# Reshaping a Two-Helix Grip on Acylphosphatase

The target is a bacterial acylphosphatase, and the binder is a 64-residue minibinder.

Target sequence: MKDGNMKIRIRYRFTGYVQGVGFRFRAYHAARLLGLAGWVQNEPDGSVTVEVQGERREIDAMLEMIERGRYIGIDHVDSEKLPVDPDEYSFEIKD

Starting binder sequence: NNLSKEEREEIKEKILAILEKIFFETDELIEYYHKKEKTDPKAKKIIDALVKMLGAIDDIVAKL

Computed backbone of the complex, before any changes:
Amino acid sequence: MKDGNMKIRIRYRFTGYVQGVGFRFRAYHAARLLGLAGWVQNEPDGSVTVEVQGERREIDAMLEMIERGRYIGIDHVDSEKLPVDPDEYSFEIKD
Amino acid sequence: NNLSKEEREEIKEKILAILEKIFFETDELIEYYHKKEKTDPKAKKIIDALVKMLGAIDDIVAKL
């Protein structure tokens, strides 16, 4: 069987000390390592948005890897499930 | 002679590998100075600069 796990897509919004602290690169690095697709973007209000798709297990691992940043201070996380984009295969930092 | 697409991707991957090494070595230095923050009056200023370096790497990767 190709894989028994369903691909999901989640939009996260992180607030706190999350910009200018290496958050985006940690997300990018984790996504490449774990085979996840999507993007990460700094928002004008100081938050960071991550849209990520893949298996739940790997998405959870990406969040753990981001949290390893000592000076990343996540105060709140909003999440929303989205439809999977079957044509998206890479993970990018958006400017 | 312009670079082929394959050559450009190889250069991008080399740049990413270099930035990755710098990023995580900077993390190790942040850990070192974090442990000294109570006893070294310069530690907070050094940590601040190192964290800014992590942020700069974010910006560079966004342009690749």

Everything below, from structures to effects on binding, is computed by modelling the complex and judging its interface; none of it is measured in a lab.

## Leu16Val/Phe24Leu/Asp27Asn

Do these three mutations in the binder's first helix improve its predicted affinity for the target? No, predicted affinity drops, so the starting design remains the one to beat. Leu16 rests against the target's Tyr28, and valine still does. Phe24 lies against the target's His29, a contact that nearly vanishes with leucine. Asp27 forms a salt bridge with the target's Arg26, which asparagine replaces with a hydrogen bond. Losing that charge pairing and the aromatic ring probably hurts, though the three changes can't be separated. New salt bridges from the binder's Lys12 and Glu20 don't make up the difference.

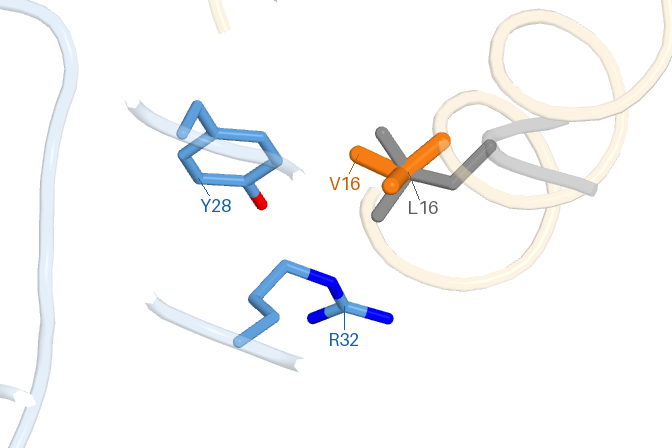
Leu16Val beside the target's Tyr28 and Arg32, with the old side chain in gray, the new one in orange and the target's residues in blue. Throughout, dashed lines are the polar contacts of just the one model drawn; a bond that most other predictions lack is treated as absent in the text.

## Phe23Ala/His34Glu/Gly55Ser

With this trio in place, does the binder become less sticky toward the target? Yes, much less sticky by prediction, and the starting design stays in front. On helix 1, Phe23 lies across the target's Gly22, Phe25 and Arg26; alanine keeps only Phe25, plausibly because it is so much smaller. Farther along, His34 hydrogen-bonds to the target's Arg70 and Tyr71. Glutamate forms a salt bridge with Arg70 instead, but the binder's Glu31 loses its own. On helix 2, Gly55 sits close to the target's 20–22 loop, and serine settles against Gly20. Which change costs most is unclear.

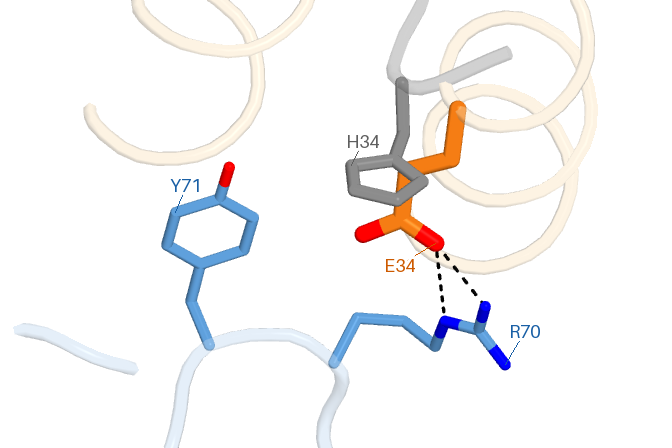
His34Glu near the target's Arg70 and Tyr71.

## Leu16Arg/Asp27Tyr/Val61Leu

Is this variant worth synthesizing if the goal is tighter binding? Probably not: it is predicted to bind far worse, and the starting design is kept. Leu16 and Asp27 meet the target's Tyr28 and Arg26 from helix 1, while Val61, near the end of helix 2, nestles among the target's Phe25, Tyr28 and Ile93. The variant's predicted placement is too uncertain to read new contacts from. One likely problem is that arginine puts a positive charge where a greasy side chain had met Tyr28, but the other two changes may matter as much.

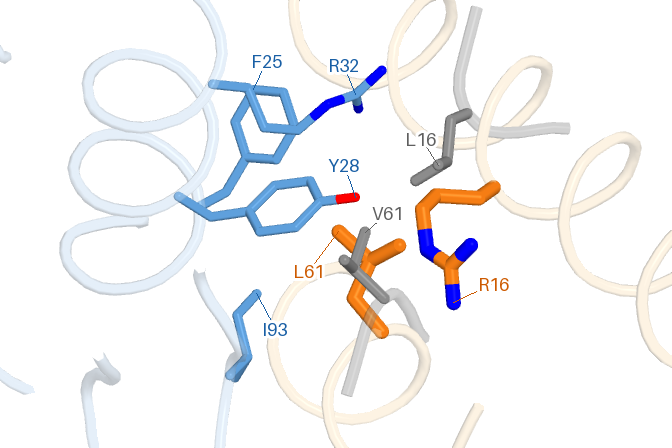
Val61Leu and Leu16Arg near the target's Phe25, Tyr28, Arg32 and Ile93.

## Val61Phe

Does this single mutation on helix 2 improve predicted affinity? No, it lowers it, and the starting design holds its place. Valine touches the target's Phe25, Tyr28 and Ile93, whereas phenylalanine keeps only Phe25. On the other helix, Glu13 loses its salt bridge with the target's Arg32, and Glu20 no longer rests against His29. The larger ring probably doesn't fit here without disturbing its surroundings, at least with the neighbors it has in this design.

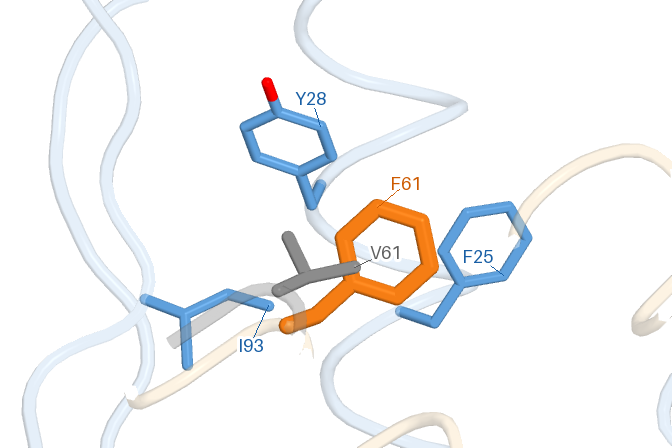
Val61Phe among the target's Phe25, Tyr28 and Ile93.

## Glu37Arg

Does the binder become less sticky when this helix 1 residue switches from negative to positive? No, it is predicted to become stickier, so Arg37 is carried forward in the new best design. The contacts don't explain why. Both glutamate and arginine only graze the target's Tyr71. Nearby, the binder's Ile30 gains contact with the target's Arg70, while His34 gives up its hydrogen bond to that same arginine. That is a modest trade, and it leaves the source of the gain open.

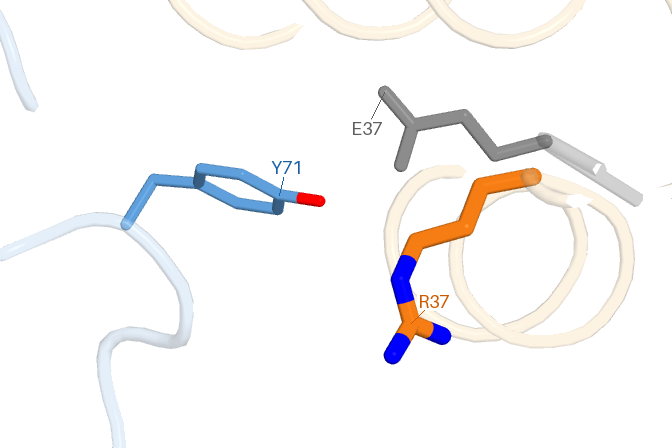
Glu37Arg beside the target's Tyr71.

## His34Glu/Ile47Leu/Leu54Asn

Would this triple variant, built on the Arg37 design, be worth making for tighter binding? Probably not, as it is expected to bind much worse; the Arg37 design stays the best so far. Glutamate at 34 now lies against the target's Tyr71 but loses His34's contact with Arg70. On helix 2, Ile47 had rested on Tyr71, and leucine finds no lasting partner. Leu54, only marginally in contact before, loses its touch as asparagine. Ile30 and Glu31 also let go of Arg70. The grip on this corner of the target seems to loosen as a whole, with no single culprit identified.

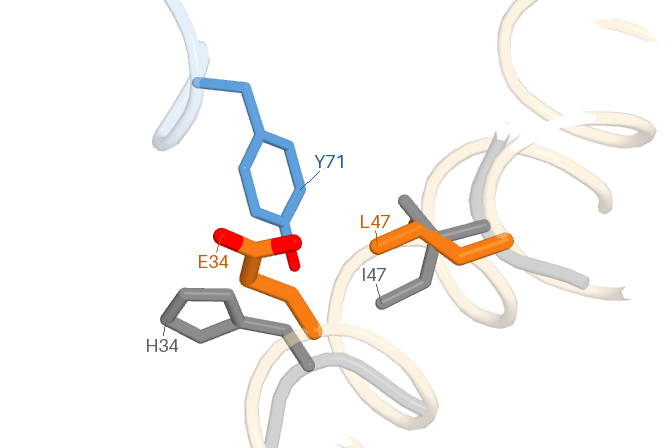
His34Glu and Ile47Leu near the target's Tyr71, with the old binder laid onto the new pose.

## Leu16Phe/Phe23Tyr/Gly55Glu

Do two ring-bearing residues on helix 1 and a glutamate on helix 2 improve affinity? No, predicted affinity falls sharply, and the best design so far is unchanged. The contacts look respectable: Phe16 still meets the target's Tyr28, and Tyr23 keeps all of Phe23's neighbors while adding a hydrogen bond to Arg26. Glu55 presses on the target's Gly20, where glycine had only skimmed the loop. A large, charged side chain may be awkward so close to that loop, but the contacts don't settle the matter.

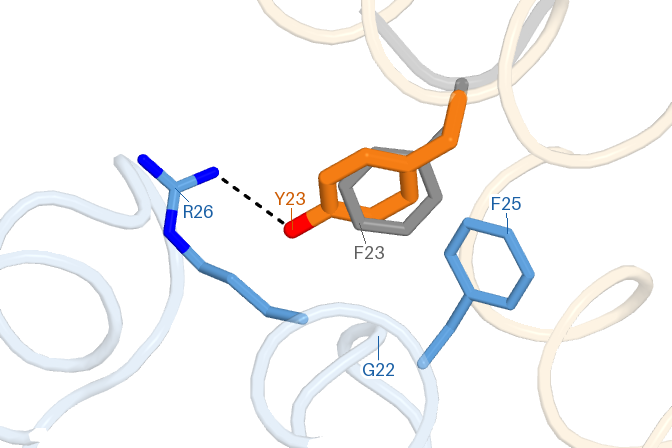
Phe23Tyr against the target's Gly22, Phe25 and Arg26.

## Asp27Ala/Ile30Met/His34Glu

Does this helix 1 trio leave the binder less sticky? Yes, far less sticky by prediction, so nothing is carried forward. Alanine can't form Asp27's salt bridge with the target's Arg26. Met30 stays on Tyr71 but gives up Arg70, while Glu34 retains the contacts His34 had with both. A new salt bridge between the binder's Lys63 and the target's Asp95 isn't enough to compensate. The lost charge pairing is a reasonable suspect, though not an isolated one.

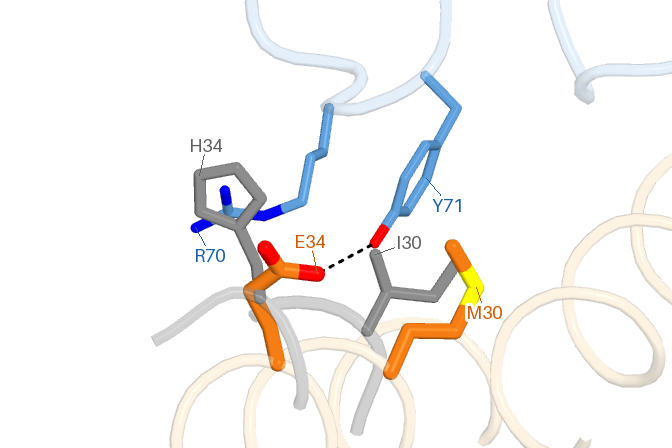
His34Glu and Ile30Met near the target's Arg70 and Tyr71.

## Ile30Asp

Is this one-residue variant a good candidate for synthesis? Probably not; it is predicted to bind far worse, and the Arg37 design remains the best so far. Ile30 sits midway along helix 1, against the target's Arg70 and Tyr71. With aspartate, the model no longer places the binder reliably, so its new contacts can't be described. The likely reason is that a short, charged side chain is a poor substitute for a greasy one beside Tyr71, even with Arg70 nearby.

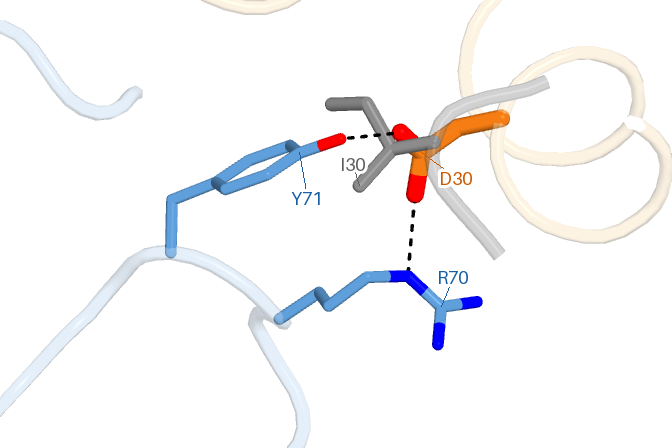
Ile30Asp beside the target's Arg70 and Tyr71.

## Phe23Ala/Gly55Ala/Ala62Ile

Can this combination improve the binder's affinity? No, predicted affinity drops steeply, and the best design so far stays put. Phe23 covers the target's Gly22, Phe25 and Arg26, Gly55 skirts the nearby loop, and Ala62 touches Ile93 from the end of helix 2. The model gives no dependable arrangement for the variant. Swapping a broad ring for a tiny side chain at 23 probably removes useful greasy surface, but the helix 2 changes could contribute too.

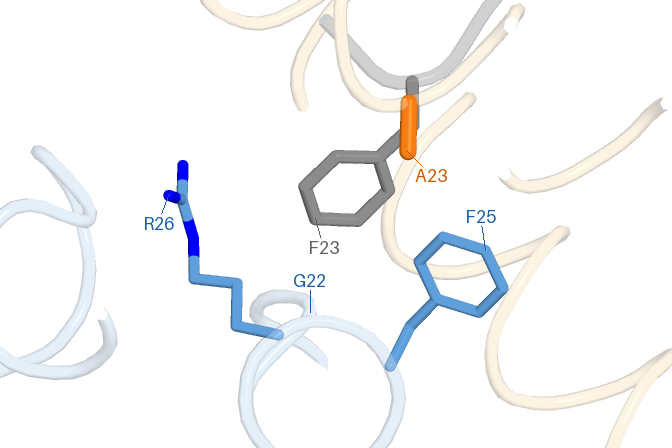
Phe23Ala near the target's Gly22, Phe25 and Arg26.

## Leu16Ala

Does trimming this helix 1 residue make the binder less sticky? Yes, it is predicted to be less sticky, so leucine stays. Leu16 rests on the target's Tyr28; alanine makes no lasting contact, most likely because it is too small. Around it, the binder's Phe24 picks up the target's Phe25 while Ile57 loses it. With only one mutation here, the predicted loss clearly belongs to position 16.

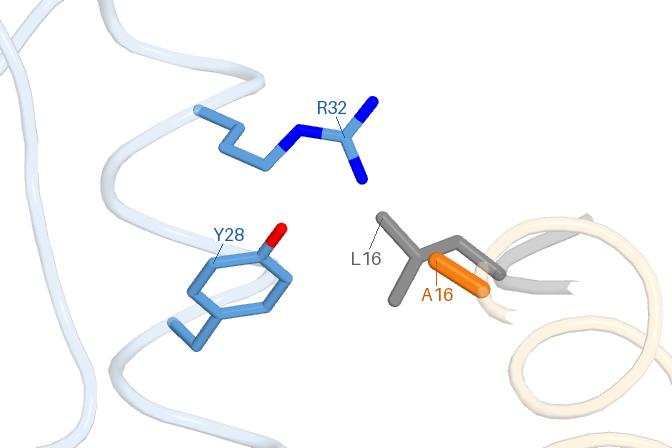
Leu16Ala beside the target's Tyr28 and Arg32.

## His34Glu

On its own, is this mutation worth synthesizing for tighter binding? Probably not: the prediction is much weaker binding, and histidine is retained. Strikingly, the listed contacts don't change. Both side chains lie against the target's Arg70 and hydrogen-bond to Tyr71. A negative charge beside an arginine sounds attractive, yet the model doesn't reward it, and the contacts don't reveal why.

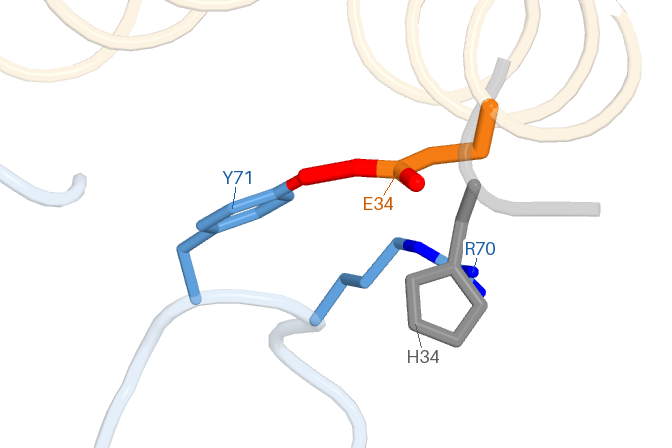
His34Glu between the target's Arg70 and Tyr71.

## Leu16Glu/Ile47Leu/Ile57Tyr

Does this trio, spread over both helices, improve affinity? No, predicted affinity falls by a wide margin, and the Arg37 design is still the best so far. Glu16 stays on the target's Tyr28 and adds a hydrogen bond, and Leu47 keeps Tyr71. Tyr57, however, hardly reaches Phe25, which Ile57 had covered. Elsewhere, Glu13 loses its salt bridge with Arg32, and Asp58 loses a hydrogen bond to the backbone of Arg24. Those lost polar links probably contribute, whichever mutation triggers them.

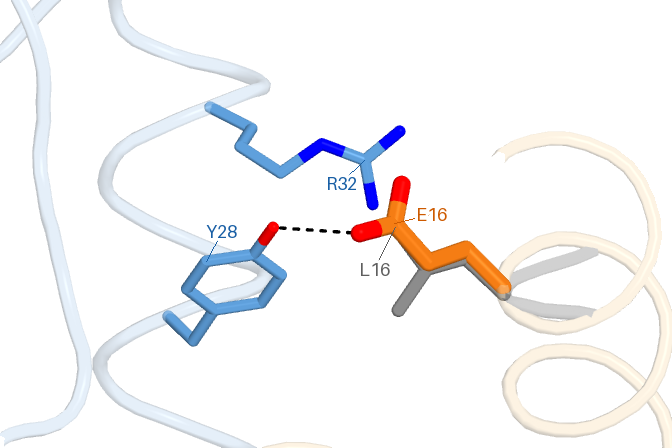
Leu16Glu near the target's Tyr28 and Arg32.

## Gly55Leu/Asp59Glu/Ala62Ile

Do these helix 2 mutations make the binder less sticky? Yes, markedly so by prediction, and none is kept. Gly55 runs close to the target's loop at residues 20–22, Asp59 forms a salt bridge with Arg24, and Ala62 touches Ile93. The variant has no trustworthy predicted placement. Glutamate preserves the charge at 59, so added bulk at 55 and 62 is the likelier problem, though the step can't prove it.

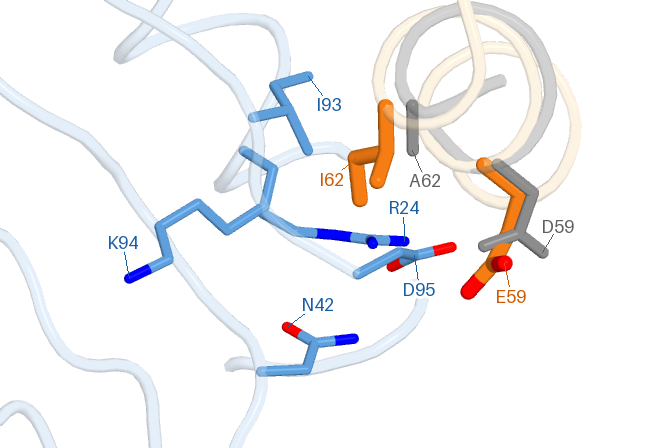
Asp59Glu and Ala62Ile near the target's Arg24, Asn42, Ile93, Lys94 and Asp95, with the variant laid onto the earlier design's pose.

## Leu16Tyr/Asp59Tyr/Val61Phe

Is this aromatic trio worth synthesizing if tighter binding is the goal? Yes, likely so: it is predicted to bind better, and all three mutations join Arg37 in the new best design. Where Leu16 met only the target's Tyr28, Tyr16 also reaches Phe25 and Arg32 and hydrogen-bonds to His29. Phe61 now keeps all of valine's contacts, unlike when it was tried alone. Tyr59 gives up the salt bridge with Arg24, while the binder's Lys63 gains one with Asp95. Wider aromatic coverage plausibly helps, but the gain belongs to the group.

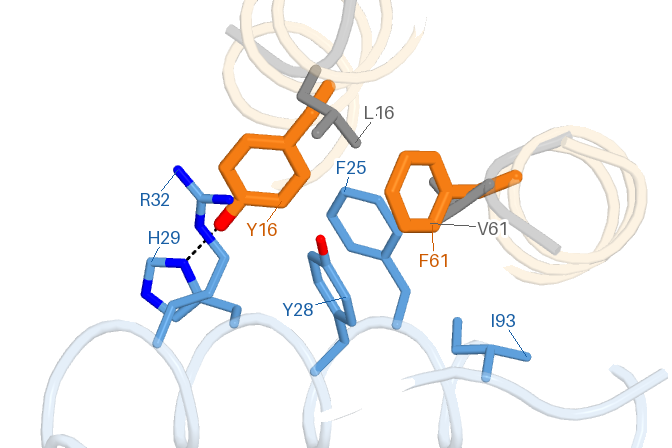
Val61Phe and Leu16Tyr among the target's Phe25, Tyr28, His29, Arg32 and Ile93.

## Leu54Gln

Does a polar side chain here on helix 2 improve affinity? No, predicted affinity is steady, so Leu54 stays. Leucine and glutamine both skim the target's Val21, Gly22 and Arg26, and the binder's Glu31 gains a little contact with Arg70. Position 54 probably lies too far out for this change in polarity to matter much.

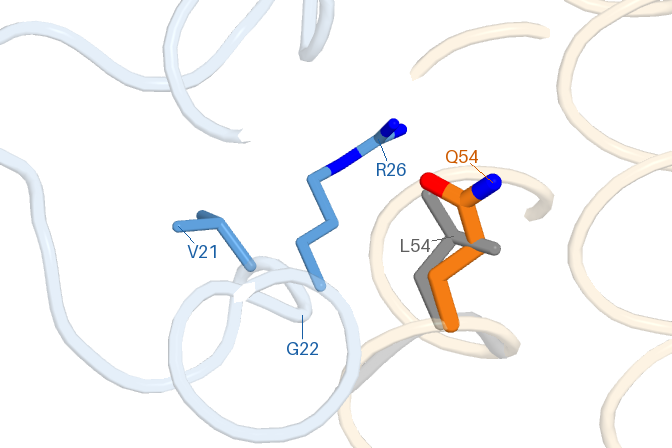
Leu54Gln near the target's Val21, Gly22 and Arg26.

## Ala62Leu

Does a larger residue near the end of helix 2 make the binder less sticky? Yes, somewhat less sticky by prediction, and alanine is kept. Ala62 touches the target's Asp95; leucine adds Ile93 and Lys94. Yet Phe61 loses Phe25, and Lys63 no longer lies against Asp95. The extra bulk seems to gain contacts of its own at its neighbors' expense.

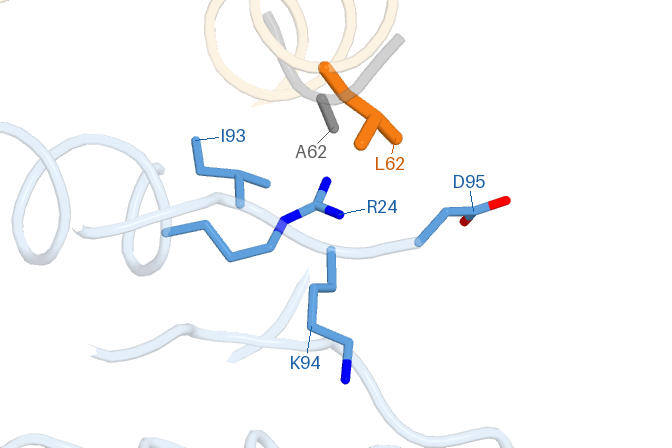
Ala62Leu near the target's Arg24, Ile93, Lys94 and Asp95.

## The design that comes out on top

The best design overall carries Leu16Tyr, Glu37Arg, Asp59Tyr and Val61Phe, and is predicted to bind better than the starting design.

Final binder sequence: NNLSKEEREEIKEKIYAILEKIFFETDELIEYYHKKRKTDPKAKKIIDALVKMLGAIDYIFAKL

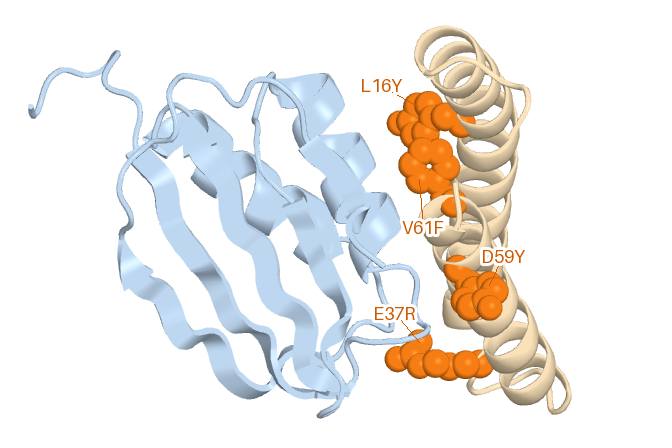
The whole final complex, with the target in pale blue, the binder in pale orange and the side chains that differ from the start shown as orange spheres.

## What this target wants from a binder

The predictions favor a broad greasy and aromatic patch over the target's Phe25, Tyr28 and Ile93, supplied by Tyr16, Leu19, Phe23, Ile57 and Phe61. Position 16 needs size: alanine alone weakens predicted binding, and tyrosine appears in the best design. Phe61 depends on its surroundings, failing alone but succeeding beside Tyr16 and Tyr59. Phe23 looks worth keeping, though it was only ever changed alongside other residues.

Around the target's Tyr71, the predictions favor greasy Ile30, Ile47 and Val51, with His34 alongside. Aspartate at 30 and glutamate at 34 are each costly on their own.

Charge should complement the target. Glu13, Asp27, Glu31 and Asp58 face its arginines, while Lys12 and Lys63 face Glu92 and Asp95. Not every such pair is essential, since the best design gives up Asp59's. Arg37 helps for reasons the contacts don't show.

Finally, avoid bulk where the helix runs close. Leucine at 62 is unfavorable by itself, and every replacement of Gly55 appears in a much weaker group, which is suggestive but not proof. Position 54 tolerates glutamine, so it offers some freedom.